Q: What is the target, and where is the site?

A: It is a DUF4188 domain-containing protein from a Candidatus Bathyarchaeota archaeon. The site combines hydrophobic strand residues, a partly charged helix and nearby loops.

Q: The target sequence is: MKVVFDGYWIWLLSEEKPSYRITGKYLFFSEDMDRLIRIATNEIENHGFHRAKVNLHLLEGQTEHVLCLYYMDDSRKHELAERNRQEYGVKYRYWKSDEATLKGQYSKEFLNKLTEFERKHFTSRKNHHVRPKSRRIER

The starting nanobody, numbered sequentially like the target, is: QVQLQESGGGLVQPGGSLRLSCAASGSIFSIESAGWYRQAPGKQRELVAAIFVVGIIVYADSVKGRFTISRDNAKNTVYLQMNSLKPEDTAVYYCTARLSGGVPTYWGQGTQVTVSS

This is the structural model for those sequences.
């Protein structure tokens, strides 16, 4: 597992690039950042996930850190809900499509910090015809 | 009552080295994660290095390759080895730690590092 820090997010990446296209994420929340790092590590190492991020610092007004656990679709929502209930016990939100992932929108500065291997985790193919799932992004 | 005590700061010439230590006392719980932050006069406090559960380590870009964070679980102590020091590394350095048993995050009182010829 490889780790990349971009000044705000700690990115956790599997050694092997995913064979599928990432389009969104599952969300976990906790005041205890180390719990979220353990969750991300376990899901990547043991449960077929490849990309996660956890915020290092809380912004003003926030009391919880967030784990974004990336995947191709919402098909694992019940599996994750059950594992959370049995093992993790943190606040969990099923699924959120990620427009930045779908559009391949990462800053040039962030990409320049990566090795060639790591960069392949974040780049999308140009002209790739993919539509987001029907799930709306809510604020 | 948990206390974090930093040591190892001081005055050093450019290109020199220092090793900071941060010992946790007053608790039966071990360090789960720890970090070093620094604040120079007139600047915001910034992350220098952090070590998390499962051995995950992060560094600020400005110190990567020069600084090394490590820990000794038997001594409940975290270290920051600072090599190839530059005048811009001059700051007060703060240790932080989370212990087994959950929140909160503890902060040390800070130790001054001055890099000057």
């Amino acid at each position: 597992m490889k780790v990349v820090f971009d000044g705000y997010w700690i990115w956790l990446l599997s050694e092997e690039k995913p064979s599928y296209r990432i389009t969104g994420k599952y969300l976990f929340f906790s005041e205890d950042m180390d719990r979220l790092i353990r969750i991300a590590t376990n899901e990547i190492e043991n449960h077929g996930f490849h990309r996660a991020k956890v915020n290092l610092h809380l912004l003003e007004g926030q009391t919880e850190h967030v784990l974004c656990l990336y995947y191709m679709d919402d098909s694992r929502k019940h599996e994750l809900a059950e594992r959370n209930r049995q093992e993790y016990g943190v606040k969990y939100r099923y699924w959120k499509s990620d427009e930045a992932t779908l559009k391949g929108q990462y800053s040039k500065e962030f990409l320049n910090k990566l090795t060639e291997f790591e960069r392949k985790h974040f780049t999308s193919r140009k002209n790739h015809h993919v539509r987001p799932k029907s799930r709306r992004i809510e604020r | 009552q948990v206390q974090l005590q930093e040591s190892g700061g001081g005055l050093v010439q450019p290109g020199g080295s220092l090793r900071l230590s941060c010992a946790a006392s007053g608790s039966i719980f071990s360090i789960e994660s720890a970090g070093w932050y620094r604040q120079a006069p007139g600047k915001q406090r910034e992350l220098v290095a952090a070590i998390f559960v499962v051995g995950i380590i992060v560094y600020a870009d400005s110190v990567k390759g020069r600084f090394t964070i490590s820990r000794d679980n038997a001594k409940n102590t975290v270290y920051l080895q600072m090599n190839s020091l530059k005048p811009e590394d001059t700051a007060v350095y703060y240790c932080t730690a989370r212990l087994s048993g959950g929140v909160p995050t503890y902060w040390g009182q800070g130790t001054q590092v001055t890099v000057s010829s």

How are its mutants judged?

A: Each is built on and compared with the incumbent, the best design so far. All structures and outcomes are predictions, not measurements.

Q: What does F52P/V53D/R98H do?

A: In CDR2, F52 rests against target I10, M33, I37 and L56, and V53 against target D34, I37 and R38. CDR3's R98 grazes target M33, D34 and H65. Computed binding goes down sharply. The nanobody docks differently, with P52 on target Y8 and W9, and both D53 and H98 at target K53. Losing hydrophobic side chains may undo the original fit.

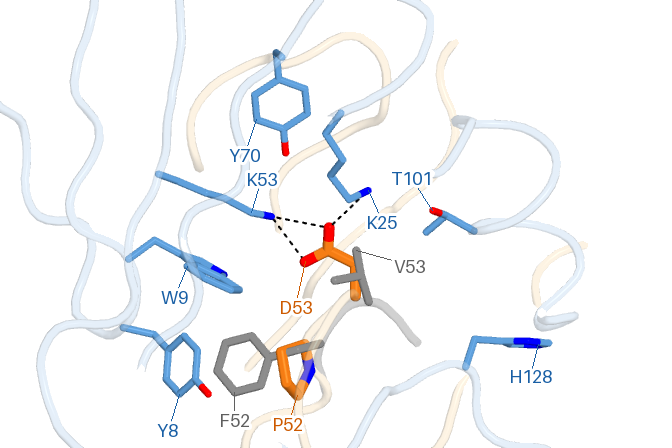
V53D and F52P near target Y8, W9, K25 and K53, with the old binder overlaid on the new pose (old side chains gray, new orange, target blue). The close-ups each come from a single predicted structure, whose polar contacts are dashed; some don't hold up in repeat predictions, and the text doesn't count them.

Q: And Y59L?

A: CDR2's Y59 only brushes target F5. The mutation is predicted to be damaging. L59 has no lasting contact and binder R98 now meets target D32, neither clearly explaining the loss.

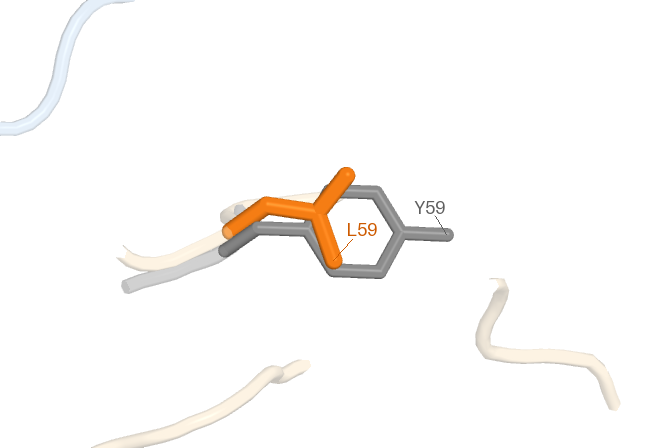
Y59L, with no target residue close enough to draw.

Q: What about V54L?

A: V54, in CDR2, touches target T41. Leucine is predicted to be advantageous and joins the incumbent. It also reaches target R38, while binder V53 gains a backbone hydrogen bond to target D34. The longer side chain probably covers the helix better.

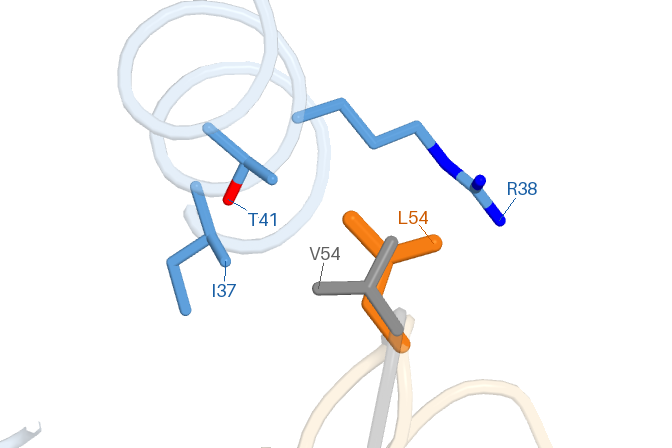
V54L beside target I37, R38 and T41.

Q: How does S33L/I57T fare?

A: CDR1's S33 hydrogen-bonds to target D34, and CDR2's I57 skims target V3. Computed binding goes down steeply. T57 still skims, but target D34 loses its hydrogen bonds to binder positions 33 and 53. Leucine's lack of a hydroxyl is a plausible cause, though neither mutation is isolated.

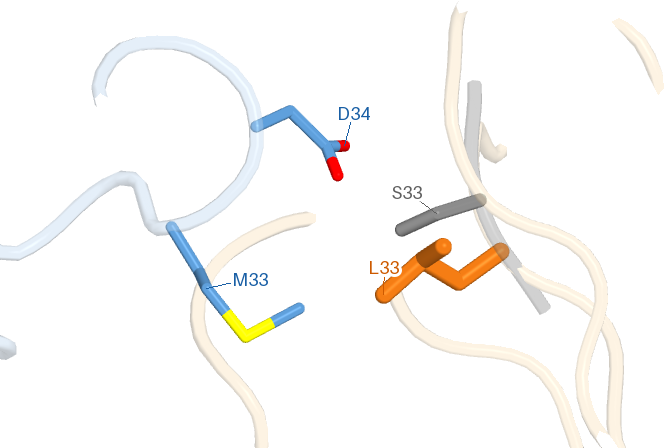
S33L beside target M33 and D34.

Q: And V58I/S100E?

A: CDR2's V58 lies on target F5 and I10, while CDR3's S100 has no stable partner. Computed binding goes up, and both mutations carry forward. I58 adds target L56; E100 stays unengaged, and binder E32 loses its salt bridge to target R38. Fuller hydrophobic packing may outweigh that loss.

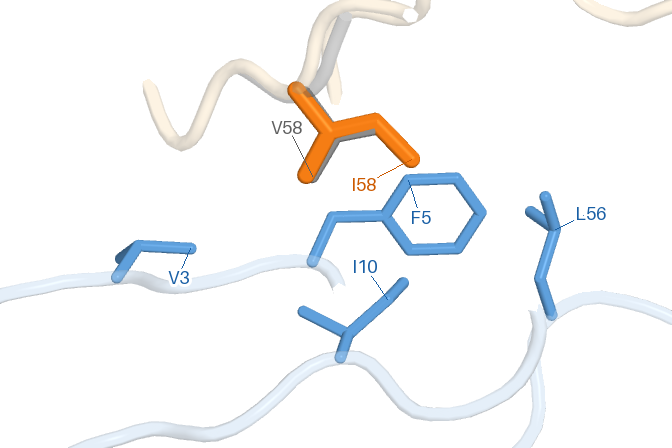
V58I among target V3, F5, I10 and L56.

Q: What happens with L54D/V103N?

A: L54 covers target R38 and T41, and CDR3's V103 touches target E31. This pair is predicted to be severely damaging. No reliable complex emerges, perhaps because two packing side chains become polar and costlier to bury.

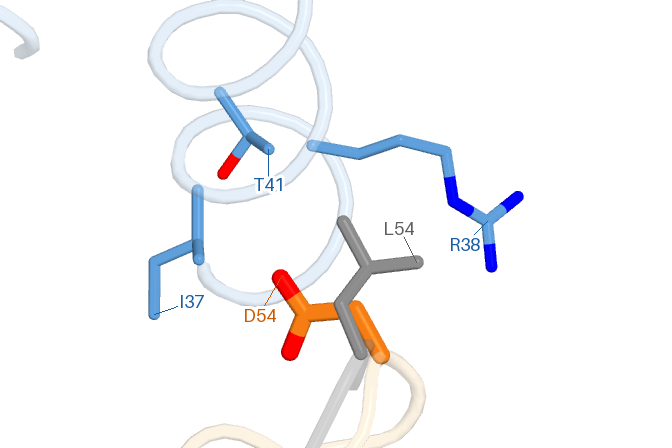
L54D near target I37, R38 and T41.

Q: And V53T?

A: V53 contacts target D34, I37 and R38. Threonine is predicted to be tolerated, leaving the incumbent unchanged. T53 keeps the backbone hydrogen bond but releases target R38, which pairs with binder E32 again. Threonine's valine-like shape probably preserves enough of the fit.

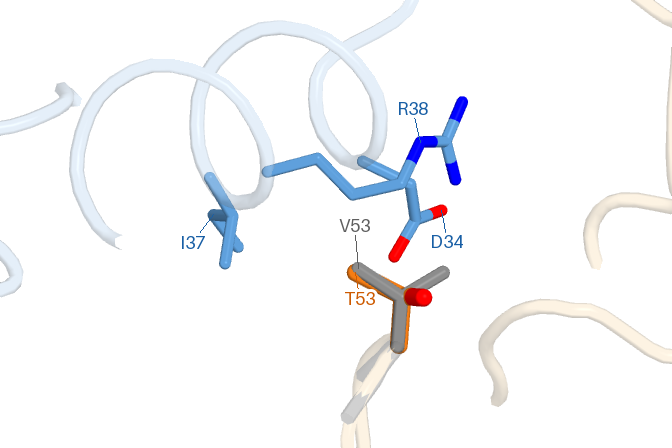
V53T beside target D34, I37 and R38.

Q: What about E32K/I56V/L99F?

A: CDR1's E32 sits near the like charges of target D32 and D34. CDR2's I56 touches target M1 and V3, and CDR3's L99 has no steady partner. The mutant is predicted to be advantageous and becomes the incumbent. K32 forms a salt bridge with target D32 in place of binder R98, which now leans on target M33. V56 touches target V3 and I37, F99 remains unengaged, and binder E100 pairs with target R38. Relieving repulsion likely helps, but no mutation can be credited alone.

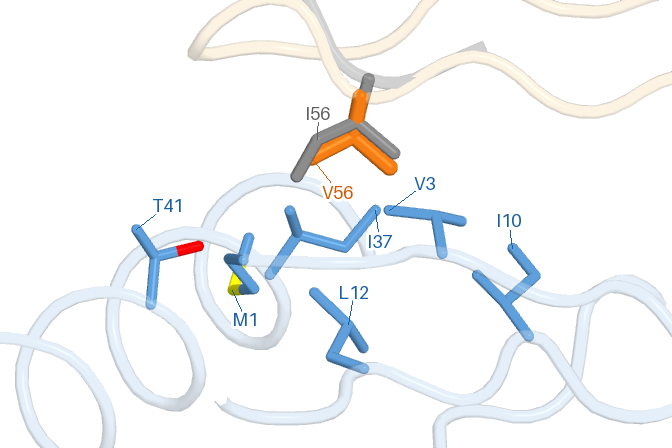
I56V near target M1, V3, L12 and I37.

Q: How does F52V/E100I do?

A: F52 nestles among target I10, M33, I37 and L56, and E100 pairs with target R38. Computed binding goes far down, with no dependable docking. Valine may underfill the hydrophobic patch, and isoleucine cannot form a salt bridge.

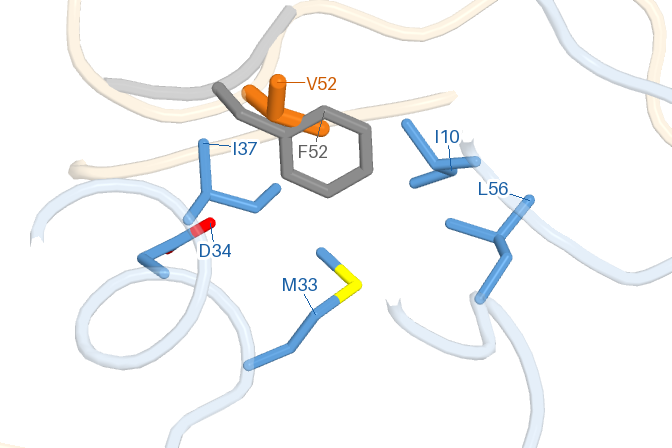
F52V near target I10, M33, I37 and L56.

Q: And K32R/I58N/E100G?

A: K32 and E100 pair with target D32 and R38 respectively, while I58 covers target F5, I10 and L56. The combination is predicted to be very damaging, and its placement is uncertain. Arginine retains the charge, so suspicion falls more on polar asparagine facing hydrophobic residues and on the missing glutamate.

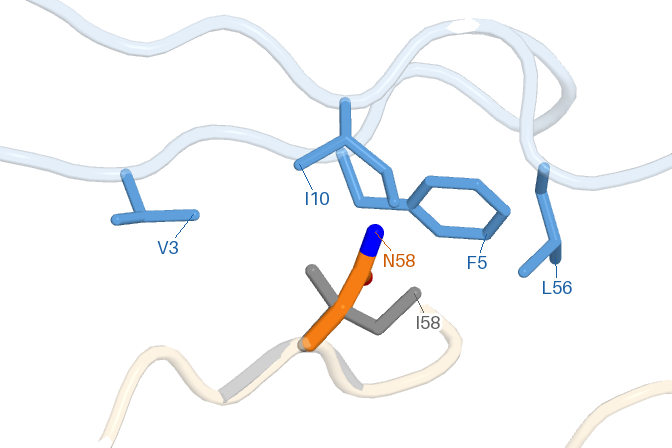
I58N overlaid on the earlier pose, near target F5, I10 and L56.

Q: What does I58W do?

A: I58 spans target F5, I10 and L56. With tryptophan, computed binding goes down heavily. W58 keeps only target F5, and binder L47 and F52 both lose target L56. The ring seems too bulky, disturbing its neighbors' packing.

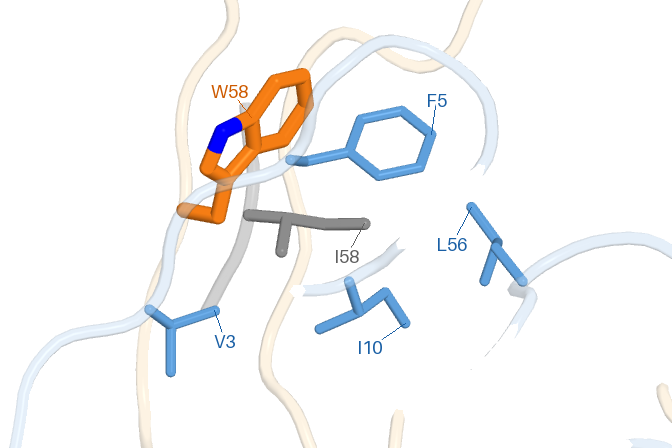
I58W among target V3, F5, I10 and L56.

Q: And V56P/R98K/G102R?

A: V56 touches target V3 and I37, R98 meets target M33 and pairs with target D34, and CDR3's G102 grazes target D32. Together the mutations are predicted to be highly damaging. K98 pairs with both aspartates but leaves the methionine, P56 retains only target V3, and R102 finds no stable partner. Binder V103 also loses target E31. Lost packing may cost more than the added salt bridge returns.

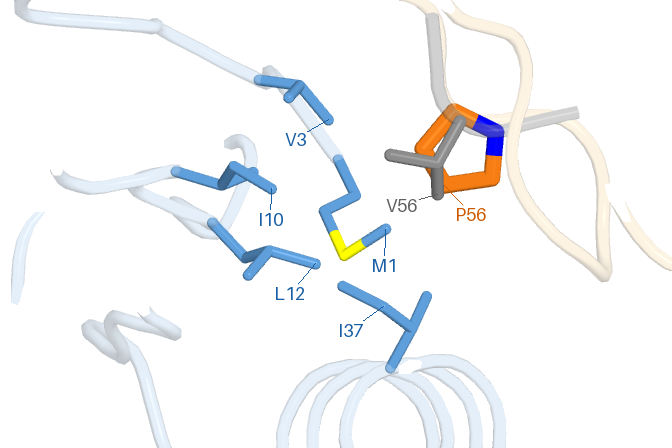
V56P near target M1, V3 and I37.

Q: What about S33D/F52S/L54V?

A: S33 hydrogen-bonds to target D34, F52 fills the hydrophobic patch, and L54 covers target R38 and T41. Computed binding goes down greatly, leaving no trustworthy pose. Aspartate facing aspartate, along with two shortened packing side chains, could account for it.

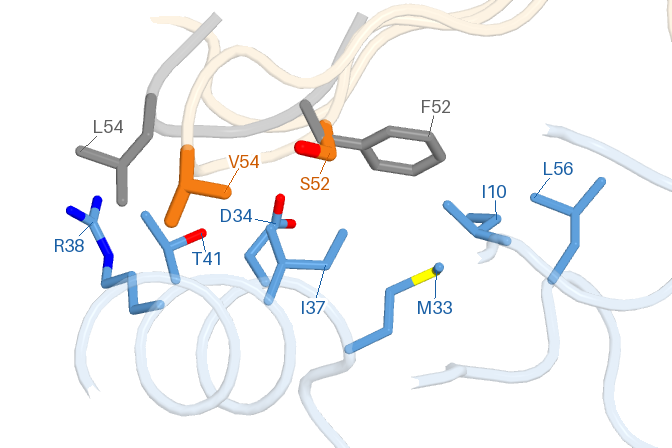
F52S and L54V overlaid on the earlier pose, near target I10, M33, I37, R38 and T41.

Q: And F52P/E100A/G102Q?

A: F52 occupies the patch around target I37, E100 pairs with target R38, and G102 brushes target D32. This mutant is predicted to be strongly damaging. Its docking is unresolved, plausibly because both the aromatic ring and a salt bridge disappear.

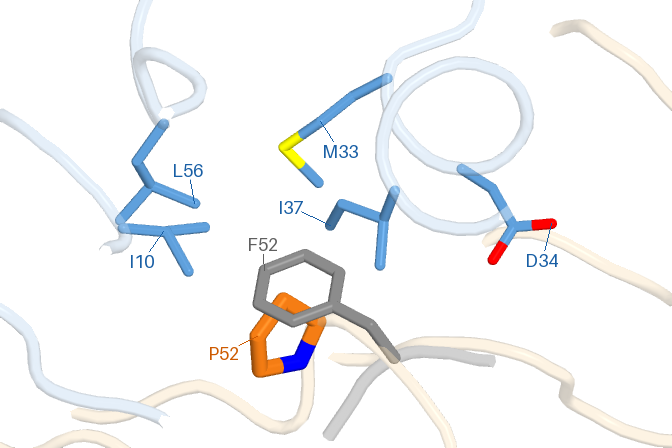
F52P near target I10, M33, I37 and L56.

Q: How does F52Y fare?

A: F52 contacts target I10, M33, I37 and L56. Computed binding goes down. Y52 keeps all but target L56, and binder R98 loses target M33. The added hydroxyl probably suits these nonpolar surroundings poorly.

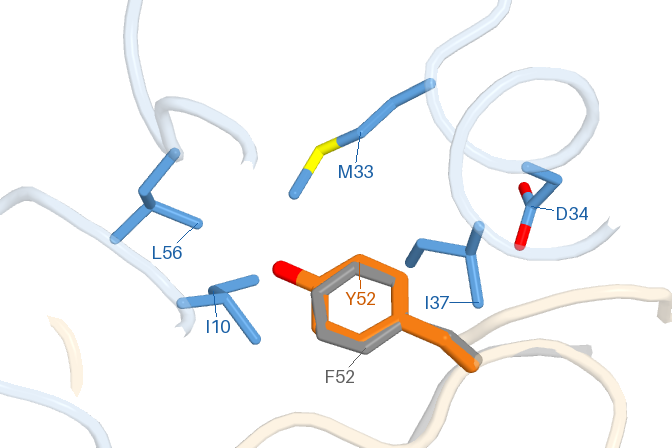
F52Y among target I10, M33, I37 and L56.

Q: What happens with K32E/V53W/V103R?

A: K32 pairs with target D32, V53 lies along target D34, I37 and R38, and V103 touches target E31. The set is predicted to be severely damaging. E32 again faces like charges, W53 keeps its backbone hydrogen bond but packs only against target R38, and R103 disengages. Binder L54 and E100 both lose target R38. Repulsion and crowding may both contribute.

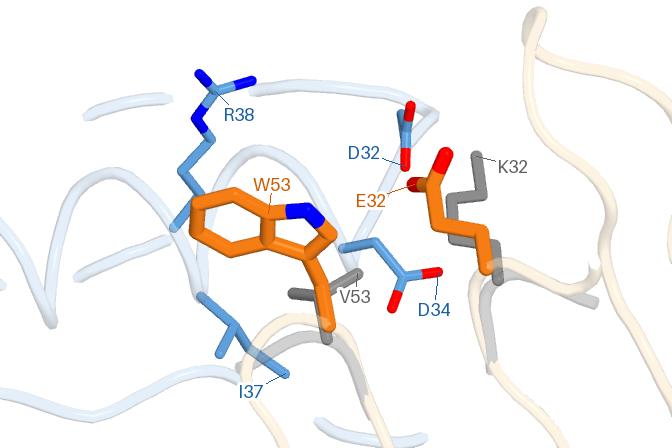
V53W and K32E near target D32, D34, I37 and R38.

Q: And R98M?

A: R98 rests on target M33 and forms a salt bridge with target D34. Computed binding goes down sharply. M98 holds neither contact, and binder F52 loses target L56, although binder F99 now reaches it. The arginine probably anchors CDR3 at the site's acidic edge.

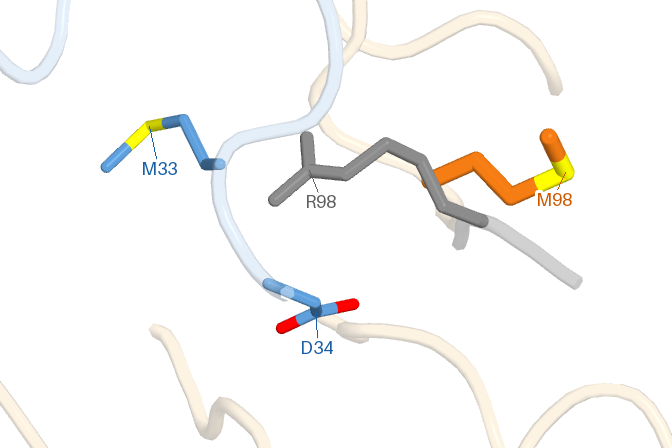
R98M beside target M33 and D34.

Q: Which design is best overall?

A: The incumbent carrying E32K/V54L/I56V/V58I/L99F/S100E, whose computed binding is far above the start's: QVQLQESGGGLVQPGGSLRLSCAASGSIFSIKSAGWYRQAPGKQRELVAAIFVLGVIIYADSVKGRFTISRDNAKNTVYLQMNSLKPEDTAVYYCTARFEGGVPTYWGQGTQVTVSS

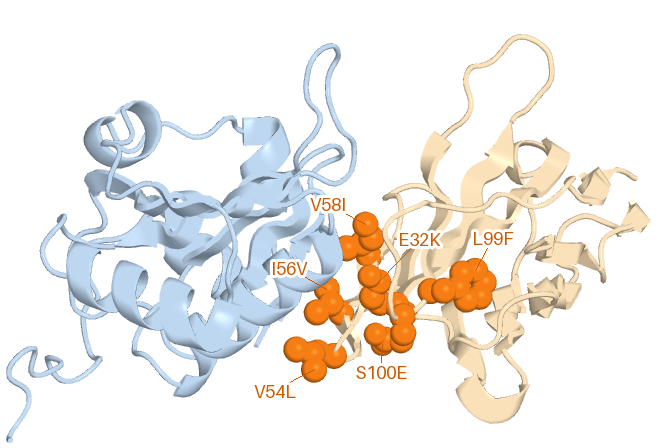
The final complex, with the target pale blue, the binder pale orange and side chains changed from the start as orange spheres.

Q: What does this target want from a binder?

A: The predictions favor a closely fitted hydrophobic CDR2: phenylalanine at 52, valine or threonine at 53, leucine at 54 and isoleucine at 58. Around it, they favor binder K32, S33 and R98 facing target D32 and D34, and binder E100 opposite target R38. Evidence for positions 32, 33 and 100 comes only from combined mutations. Framework Y37, L47 and D61 also make contact but are untested.

The predictions disfavor tyrosine at 52, tryptophan at 58, leucine at 59 and methionine at 98. Less directly, they argue against shrinking position 52, making 54 or 58 polar, and placing acidic side chains beside the target's aspartates.